Mutating an antibody Fv against a catechol 2,3-dioxygenase

The target was a catechol 2,3-dioxygenase from Geodermatophilus, possibly just one domain of it. The site was a patch of strands and loops bordering a helix, with aromatic and acidic side chains on offer. All structures and binding effects here were computed, and only experiments could confirm them.

Target sequence: MDVAVVSVPVSDQEAAVRFWTGTAGLQVLADAEFAPGVRWVQVGVLGAATSLSLVTWFERMPPGSLQGVVFEVDDVDAAYARLSAAGLRFEGPLTTEAWGRQAVFRDPDGNGFVLSGRAPR

Starting heavy and light variable domains: VH: EVQLVESGGGLVQPGRSLRLSCAASGFTLSYHQMHWVRQAPGKGLEWVSGILDSGGKTDYADSVKGRFTISRDNAKNSLYLQMNSLRAEDTALYYCAKVGVDFYTSSVYMKYWGQGTLVTVSS VL: DIQMTQSPSSLSASVGDRVTITCRASQSISSYLNWFQHKPGKAPKLLIYGASNLESGVPSRFSGSGSGTDFTLTISSLQPEDFATYYCQQTATSGSWTFGQGTKLEIK

Folding the sequences together gives this model.
Amino acid sequence: MDVAVVSVPVSDQEAAVRFWTGTAGLQVLADAEFAPGVRWVQVGVLGAATSLSLVTWFERMPPGSLQGVVFEVDDVDAAYARLSAAGLRFEGPLTTEAWGRQAVFRDPDGNGFVLSGRAPR
Amino acid sequence: EVQLVESGGGLVQPGRSLRLSCAASGFTLSYHQMHWVRQAPGKGLEWVSGILDSGGKTDYADSVKGRFTISRDNAKNSLYLQMNSLRAEDTALYYCAKVGVDFYTSSVYMKYWGQGTLVTVSS
Amino acid sequence: DIQMTQSPSSLSASVGDRVTITCRASQSISSYLNWFQHKPGKAPKLLIYGASNLESGVPSRFSGSGSGTDFTLTISSLQPEDFATYYCQQTATSGSWTFGQGTKLEIK
């Protein structure tokens, strides 16, 4: 059993797509009508096990209410520099914790994400 | 709690204009699919117009296309229906409705309704 | 526009009766069909969505069935509060969500 899709509550799907593809460098993996007048849009890394859907329809998940989704990368210093150069705004520099190096960023609605280096084993 | 309150109805002569308002509370209106539905005296429910997505795509019933304009105002959390070139057959109780989506069944439906505002088009 | 035709236009029944109302679409709408109850002076109330799914808070005596072009609303044991006008509505298009003409259910 795998986690296939995580729902990210957004207000404007088009603005969210621009952020995730333009600023964050992900790809659109699906963009289709899932019900009449209801857009299903999914972004992620091609071939990764988990992707994000940009959703507007869960009443208990207001835009910006998702927190703590972690993006793990092999070289977090290189990823931080690359994403910063692409215009992604982190809520501070990379910090070093006992469990690794990380930085926080938010999407346009205020959903919270962590860029994190994989822990060495 | 979701609430919708329509206003702006009244008596108006044929050929004139009227603007209906729908004030929303309990949600941010501009991010949701919203519709106007009307009921003429002694008749059934008739879909009139909708704002269909967060990007503001609109659609209209053939009977009102070119004469009615749906819009919204984010600052006032309100939906509007501008009704121009009014005709006697536009006489109706006008409802504002918010769409609900059931993800698991891929279903859409008018989940929340206001109580309506009456428009009478008469000489 | 997709036309929705309800049958019958009106119906008389007694408390405890089983009532069936039908709705036919002019073209296939899959299961994108909703049922509403409407009483004078009240806003319409959603009963069934997606042809067969009972809305929260709606009594289980209400049920819906069908797909494609032919749909049915059933009330298994009619109650005094069920006397109303019933409408089907298609939502198969991204706009132009047409209603049936209504079925008035009256006490016999």

Numbering runs sequentially along each chain. At the start, heavy Phe103 in CDR-H3 nestled among target Phe34, Trp40, Trp57 and Phe58, while heavy Val101 lay against target Val38 and Trp57. Heavy Lys111 formed a salt bridge with target Glu59, and heavy Tyr112 hydrogen-bonded to it. Light Tyr32 and heavy Val108 rested on target Pro36. Each step was compared with the reference, the best design up to then.

As a result of heavy K98N and Y104L in step 1, predicted affinity fell. These CDR-H3 residues had only grazed target Glu59 and Phe58, respectively. The variant could not be placed reliably, so its contacts were unknown. Losing a positive charge near the glutamate may have hurt, as may losing the aromatic ring.

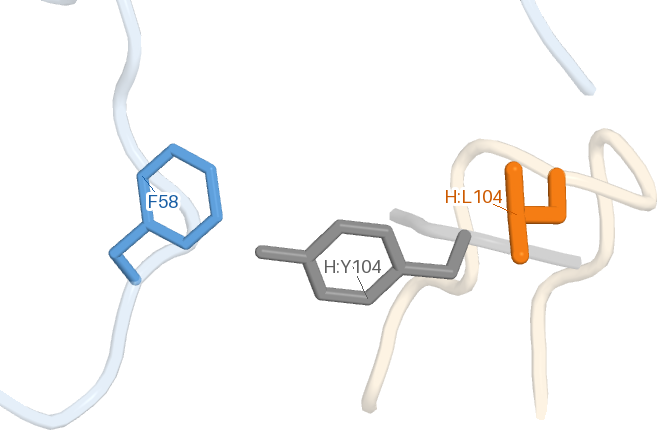
Heavy Y104L beside target Phe58, with the old side chain gray, the new one orange and target residues blue. Each close-up shows one of several predicted models, with close polar atoms joined by dashes; the description keeps to bonds found in a majority of the models.

Given heavy F103W and light Y32N in step 2, the model expected diminished binding, and no dependable pose emerged. Tryptophan may have been too bulky for the aromatic cluster around heavy Phe103, while asparagine removed the CDR-L1 ring that had covered target Pro36.

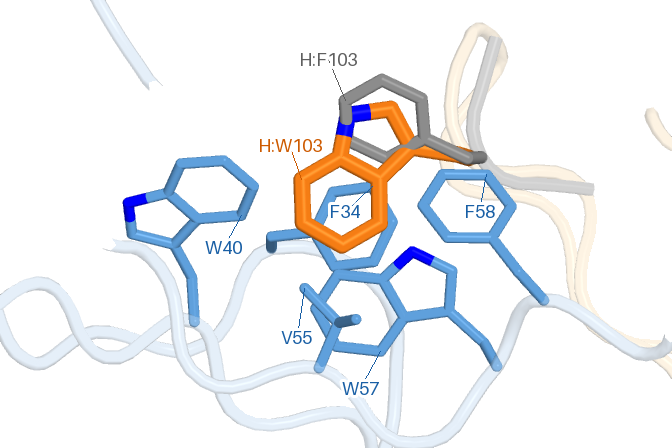
Heavy F103W, overlaid on the reference pose, among target Phe34, Trp40, Trp57 and Phe58.

Here's what heavy Y112R and light Y32M did in step 3: they lowered predicted affinity and left the placement uncertain. Arginine could in principle pair with target Glu59, but it replaced a tyrosine that already supplied both packing and a hydrogen bond there. Flexible methionine may also have been a poor substitute for a flat ring against target Pro36.

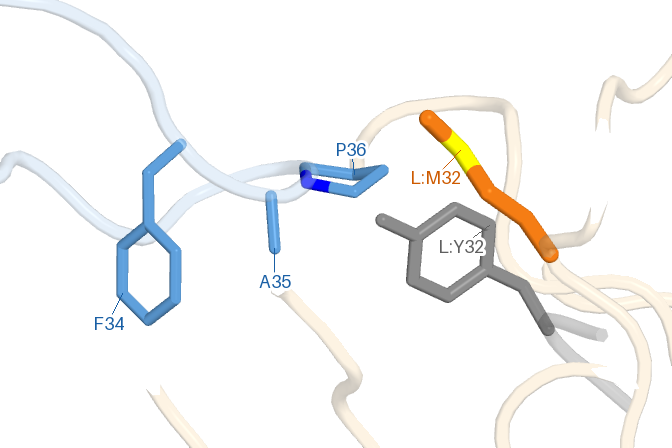
Light Y32M near target Phe34, Ala35 and Pro36.

Step 4, heavy S54R with light Y32K and S94D, weakened modelled binding. Heavy Ser54 in CDR-H2 had brushed target Asp12, and light Ser94 in CDR-L3 had skimmed target Glu33, Pro36 and Gly37. With no trustworthy pose, I could only guess that aspartate was unwelcome near Glu33, or that the light tyrosine was missed.

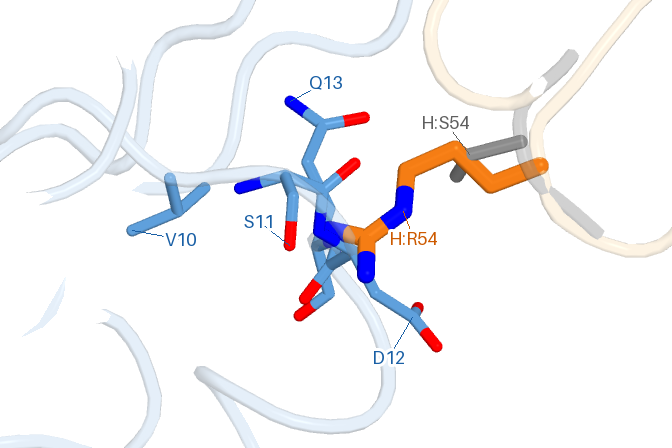
Heavy S54R, overlaid on the reference pose, near target Ser11, Asp12 and Gln13.

With heavy S106D and light Y32P in step 5, computed affinity seemed lower than the reference's, and the binding geometry was unresolved. Heavy Ser106 had touched target Phe34, whose ring face would be a poor partner for a negative charge. Proline removed the light tyrosine's ring and may have distorted CDR-L1.

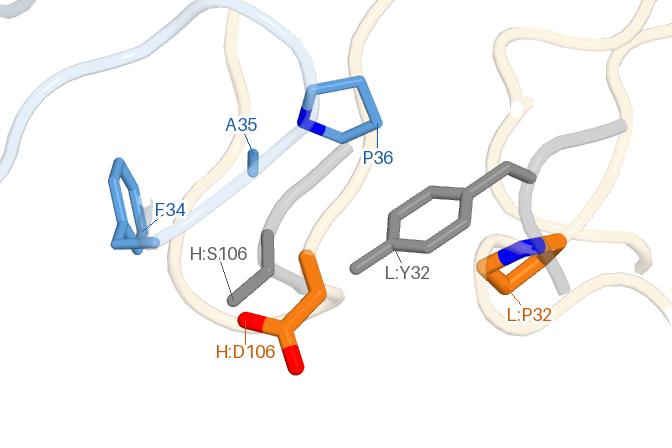
Heavy S106D and light Y32P, overlaid on the reference pose, by target Phe34, Ala35 and Pro36.

Following heavy F103W and light Y32F in step 6, the binder was predicted to hold less tightly, again without a reliable pose. Phenylalanine kept a ring available for target Pro36, which cast more suspicion on the bulky tryptophan, although the lost hydroxyl could also have mattered.

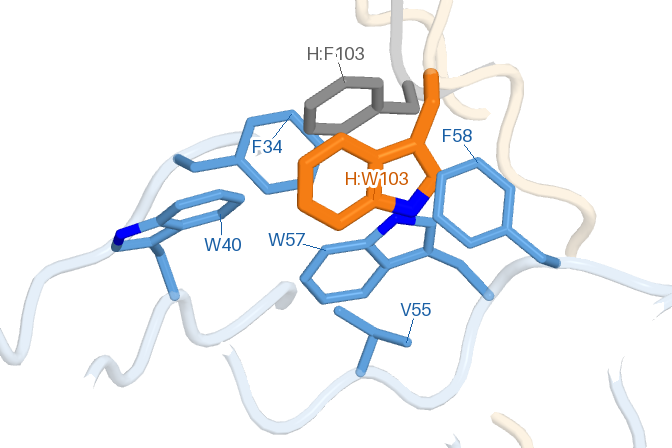
Heavy F103W, overlaid on the reference pose, with target Phe34, Trp40, Trp57 and Phe58.

Predicted affinity was lost as a result of heavy L52V and V108Y plus light S94L in step 7. All three positions had faced the target's Pro36 and Gly37 turn, though only heavy Val108 had made firm contact. The larger tyrosine and leucine might have crowded it, but the model gave no credible complex to check.

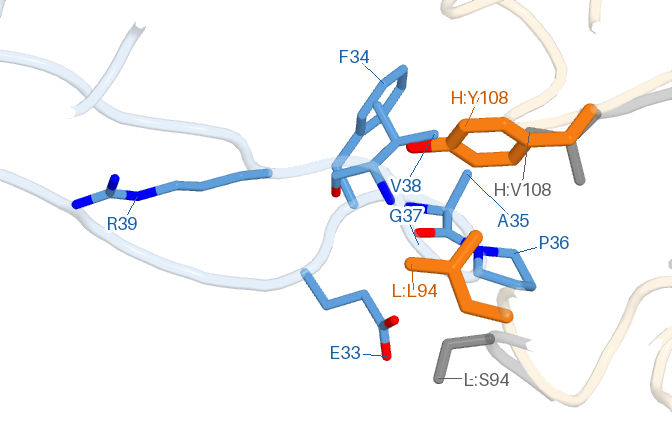
Heavy V108Y and light S94L, overlaid on the reference pose, along target Glu33 to Arg39.

Given heavy L52T, F103R and Y112R in step 8, the model expected poorer binding and could not settle on a placement. Heavy Leu52 had been marginal, but the arginines replaced rings that had engaged the aromatic cluster and target Glu59. Burying a charge in that cluster was plausibly costly. The starting design remained the reference.

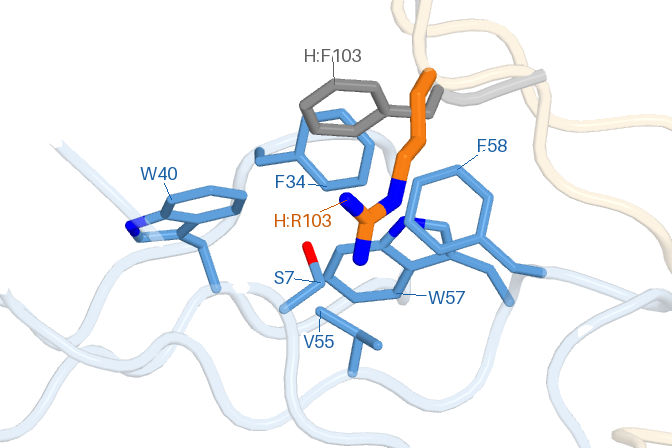
Heavy F103R, overlaid on the reference pose, amid target Phe34, Trp40, Trp57 and Phe58.

In step 9, what heavy F103H and light T91V did was raise predicted affinity. Histidine kept phenylalanine's contacts with target Phe34, Trp40, Trp57 and Phe58 and added a hydrogen bond to Trp57. Light residue 91 only grazed target Pro36 before and after. A compact ring able to hydrogen-bond was thus the likelier explanation, though it was not tested alone. Both mutations entered the reference.

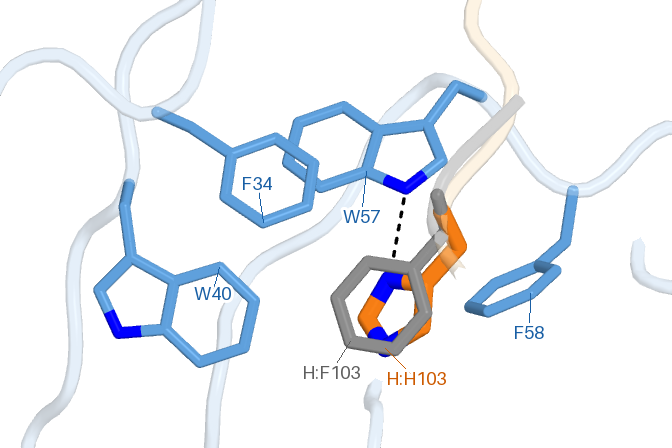
Heavy F103H among target Phe34, Trp40, Trp57 and Phe58.

Step 10, heavy S54F, G100R and S106R, strengthened modelled binding. Heavy positions 54 and 100 had lacked stable contacts in the reference. Now Phe54 lay against target Ser11 and Asp12, and Arg100 against target Glu59. Heavy Arg106 kept serine's contact with target Phe34, and a cation generally suits an aromatic face. Elsewhere, heavy Lys98 took over the Glu59 salt bridge from heavy Lys111, and heavy Tyr31 traded target Asp12 for Pro63. The broader contact surface probably helped, and all three mutations were carried forward.

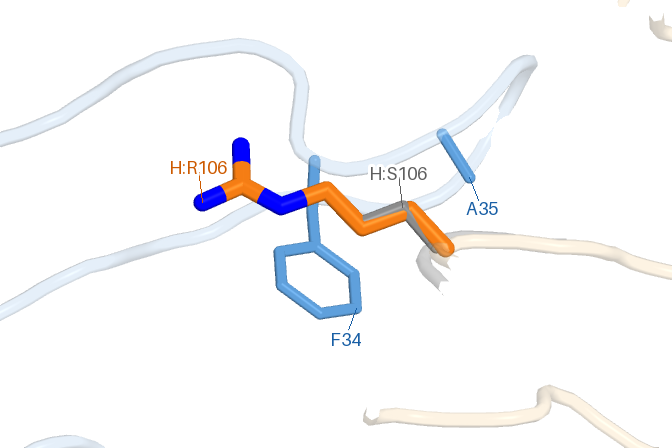
Heavy S106R beside target Phe34 and Ala35.

With heavy F54Q and V101Y plus light S94H in step 11, computed affinity appeared far below the reference's. Heavy Gln54 left target Ser11 and Asp12 to hydrogen-bond with Gln13 and Thr56, and light His94 gained a hydrogen bond to target Glu33. Heavy Tyr101 kept valine's contacts with target Val38 and Trp57 but swapped Phe34 for Ala35, and heavy His103 lost its hydrogen bond to Trp57. The larger residue may have disturbed the core, a cost that new peripheral hydrogen bonds apparently could not repay.

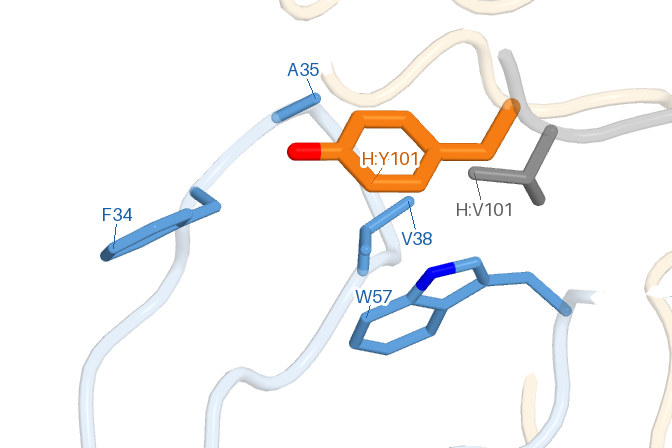
Heavy V101Y with target Phe34, Ala35, Val38 and Trp57.

Following heavy V101F and light V91Y and T93L in step 12, the Fv was predicted to bind much less tightly, and in a different pose. Heavy Phe101 touched target Phe34 and Trp40, abandoning Val38 and Trp57. The two light positions, previously just skimming target Pro36, both reached target Ala32. Light Tyr91 also made a backbone hydrogen bond with target Glu33, and light Leu93 met target Arg39. Perhaps the original arrangement had no room for this much bulk.

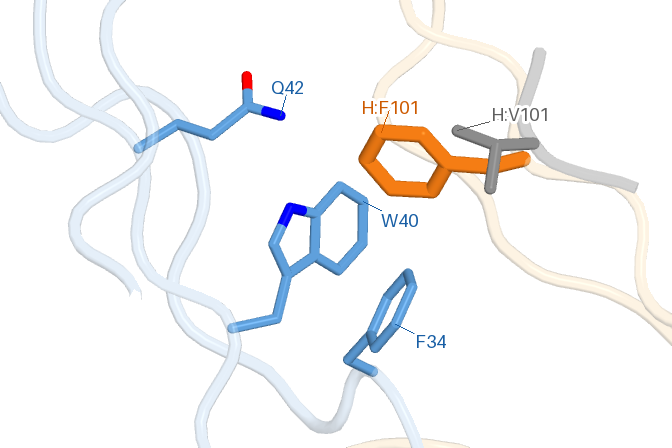
Heavy V101F near target Phe34, Trp40 and Gln42, with the reference overlaid on the new pose.

As a result of heavy Y31H and V101P with light A92Y in step 13, predicted affinity dropped sharply, and no convincing pose was found. Heavy Tyr31 had covered target Ser11 and Pro63, while light Ala92 had sat at the fringe of target Pro36. Proline may have bent CDR-H3 where valine had fitted against target Phe34, Val38 and Trp57, but the other mutations could have shared the blame. The step 10 design stayed as the reference.

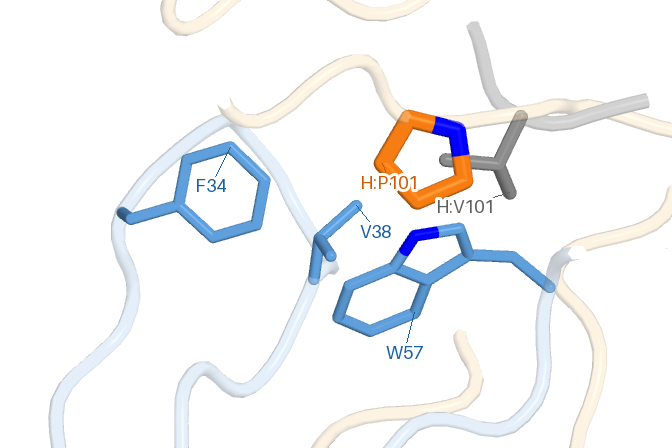
Heavy V101P near target Phe34, Val38 and Trp57.

Given heavy H32F, Q33K and G55R in step 14, the model expected improved binding. In CDR-H1, heavy His32 had only brushed target Thr56, whereas Phe32 leaned on target Glu59. Heavy positions 33 and 55 had made no lasting contacts. Now Lys33 hydrogen-bonded to the backbone of target Gly37, and Arg55 lay against target Asp12 and Glu14, forming a salt bridge with Asp12. That acidic patch seemed to suit arginine despite nearby target Arg18. All three were kept, with their individual contributions unknown.

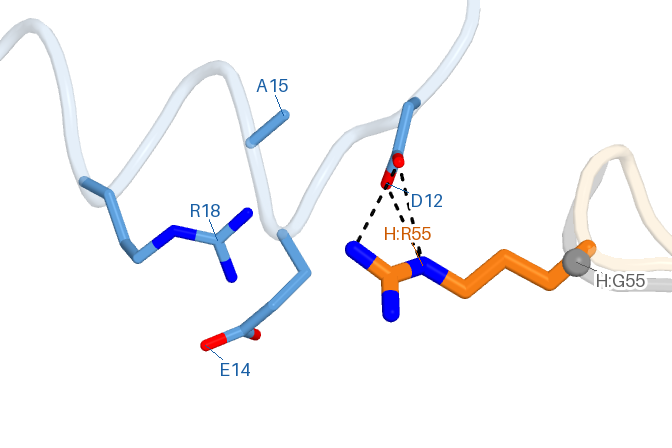
Heavy G55R near target Asp12, Glu14, Ala15 and Arg18.

The step 14 design was the best overall, with a confidently modelled interface and far better predicted binding than the start. It carried heavy H32F, Q33K, S54F, G55R, G100R, F103H and S106R, plus light T91V.

Final sequences: VH: EVQLVESGGGLVQPGRSLRLSCAASGFTLSYFKMHWVRQAPGKGLEWVSGILDFRGKTDYADSVKGRFTISRDNAKNSLYLQMNSLRAEDTALYYCAKVRVDHYTRSVYMKYWGQGTLVTVSS VL: DIQMTQSPSSLSASVGDRVTITCRASQSISSYLNWFQHKPGKAPKLLIYGASNLESGVPSRFSGSGSGTDFTLTISSLQPEDFATYYCQQVATSGSWTFGQGTKLEIK

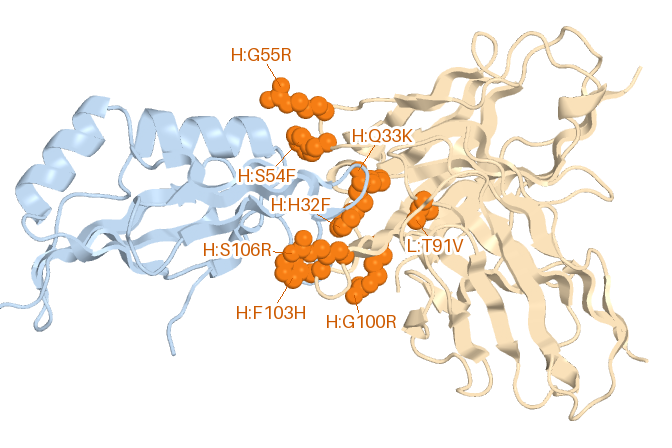
The final complex, with the target pale blue, the binder pale orange and side chains differing from the start as orange spheres.

For this target, the predictions favored a snug core: histidine at heavy 103 among target Phe34, Trp40, Trp57 and Phe58, and a small branched valine at heavy 101 against target Val38 and Trp57. Around it, they favored positive charges facing acids, with heavy Lys98 and Arg100 both forming salt bridges to target Glu59 in the final model, and heavy Arg55 to target Asp12. Heavy Lys33 offered a donor to the target backbone, and heavy Arg106 rested on target Phe34. Aromatic rings supplied the surrounding packing: heavy Tyr31 and Phe54 near target Ser11, heavy Phe32 and Tyr112 on Glu59, and light Tyr32 on Pro36.

The predictions disfavored designs with tryptophan or arginine at heavy 103, aromatics or proline at heavy 101, arginine at heavy 112, replacements for light Tyr32, or bulkier residues in CDR-L3. Since mutations always came in groups, these preferences remain inferences.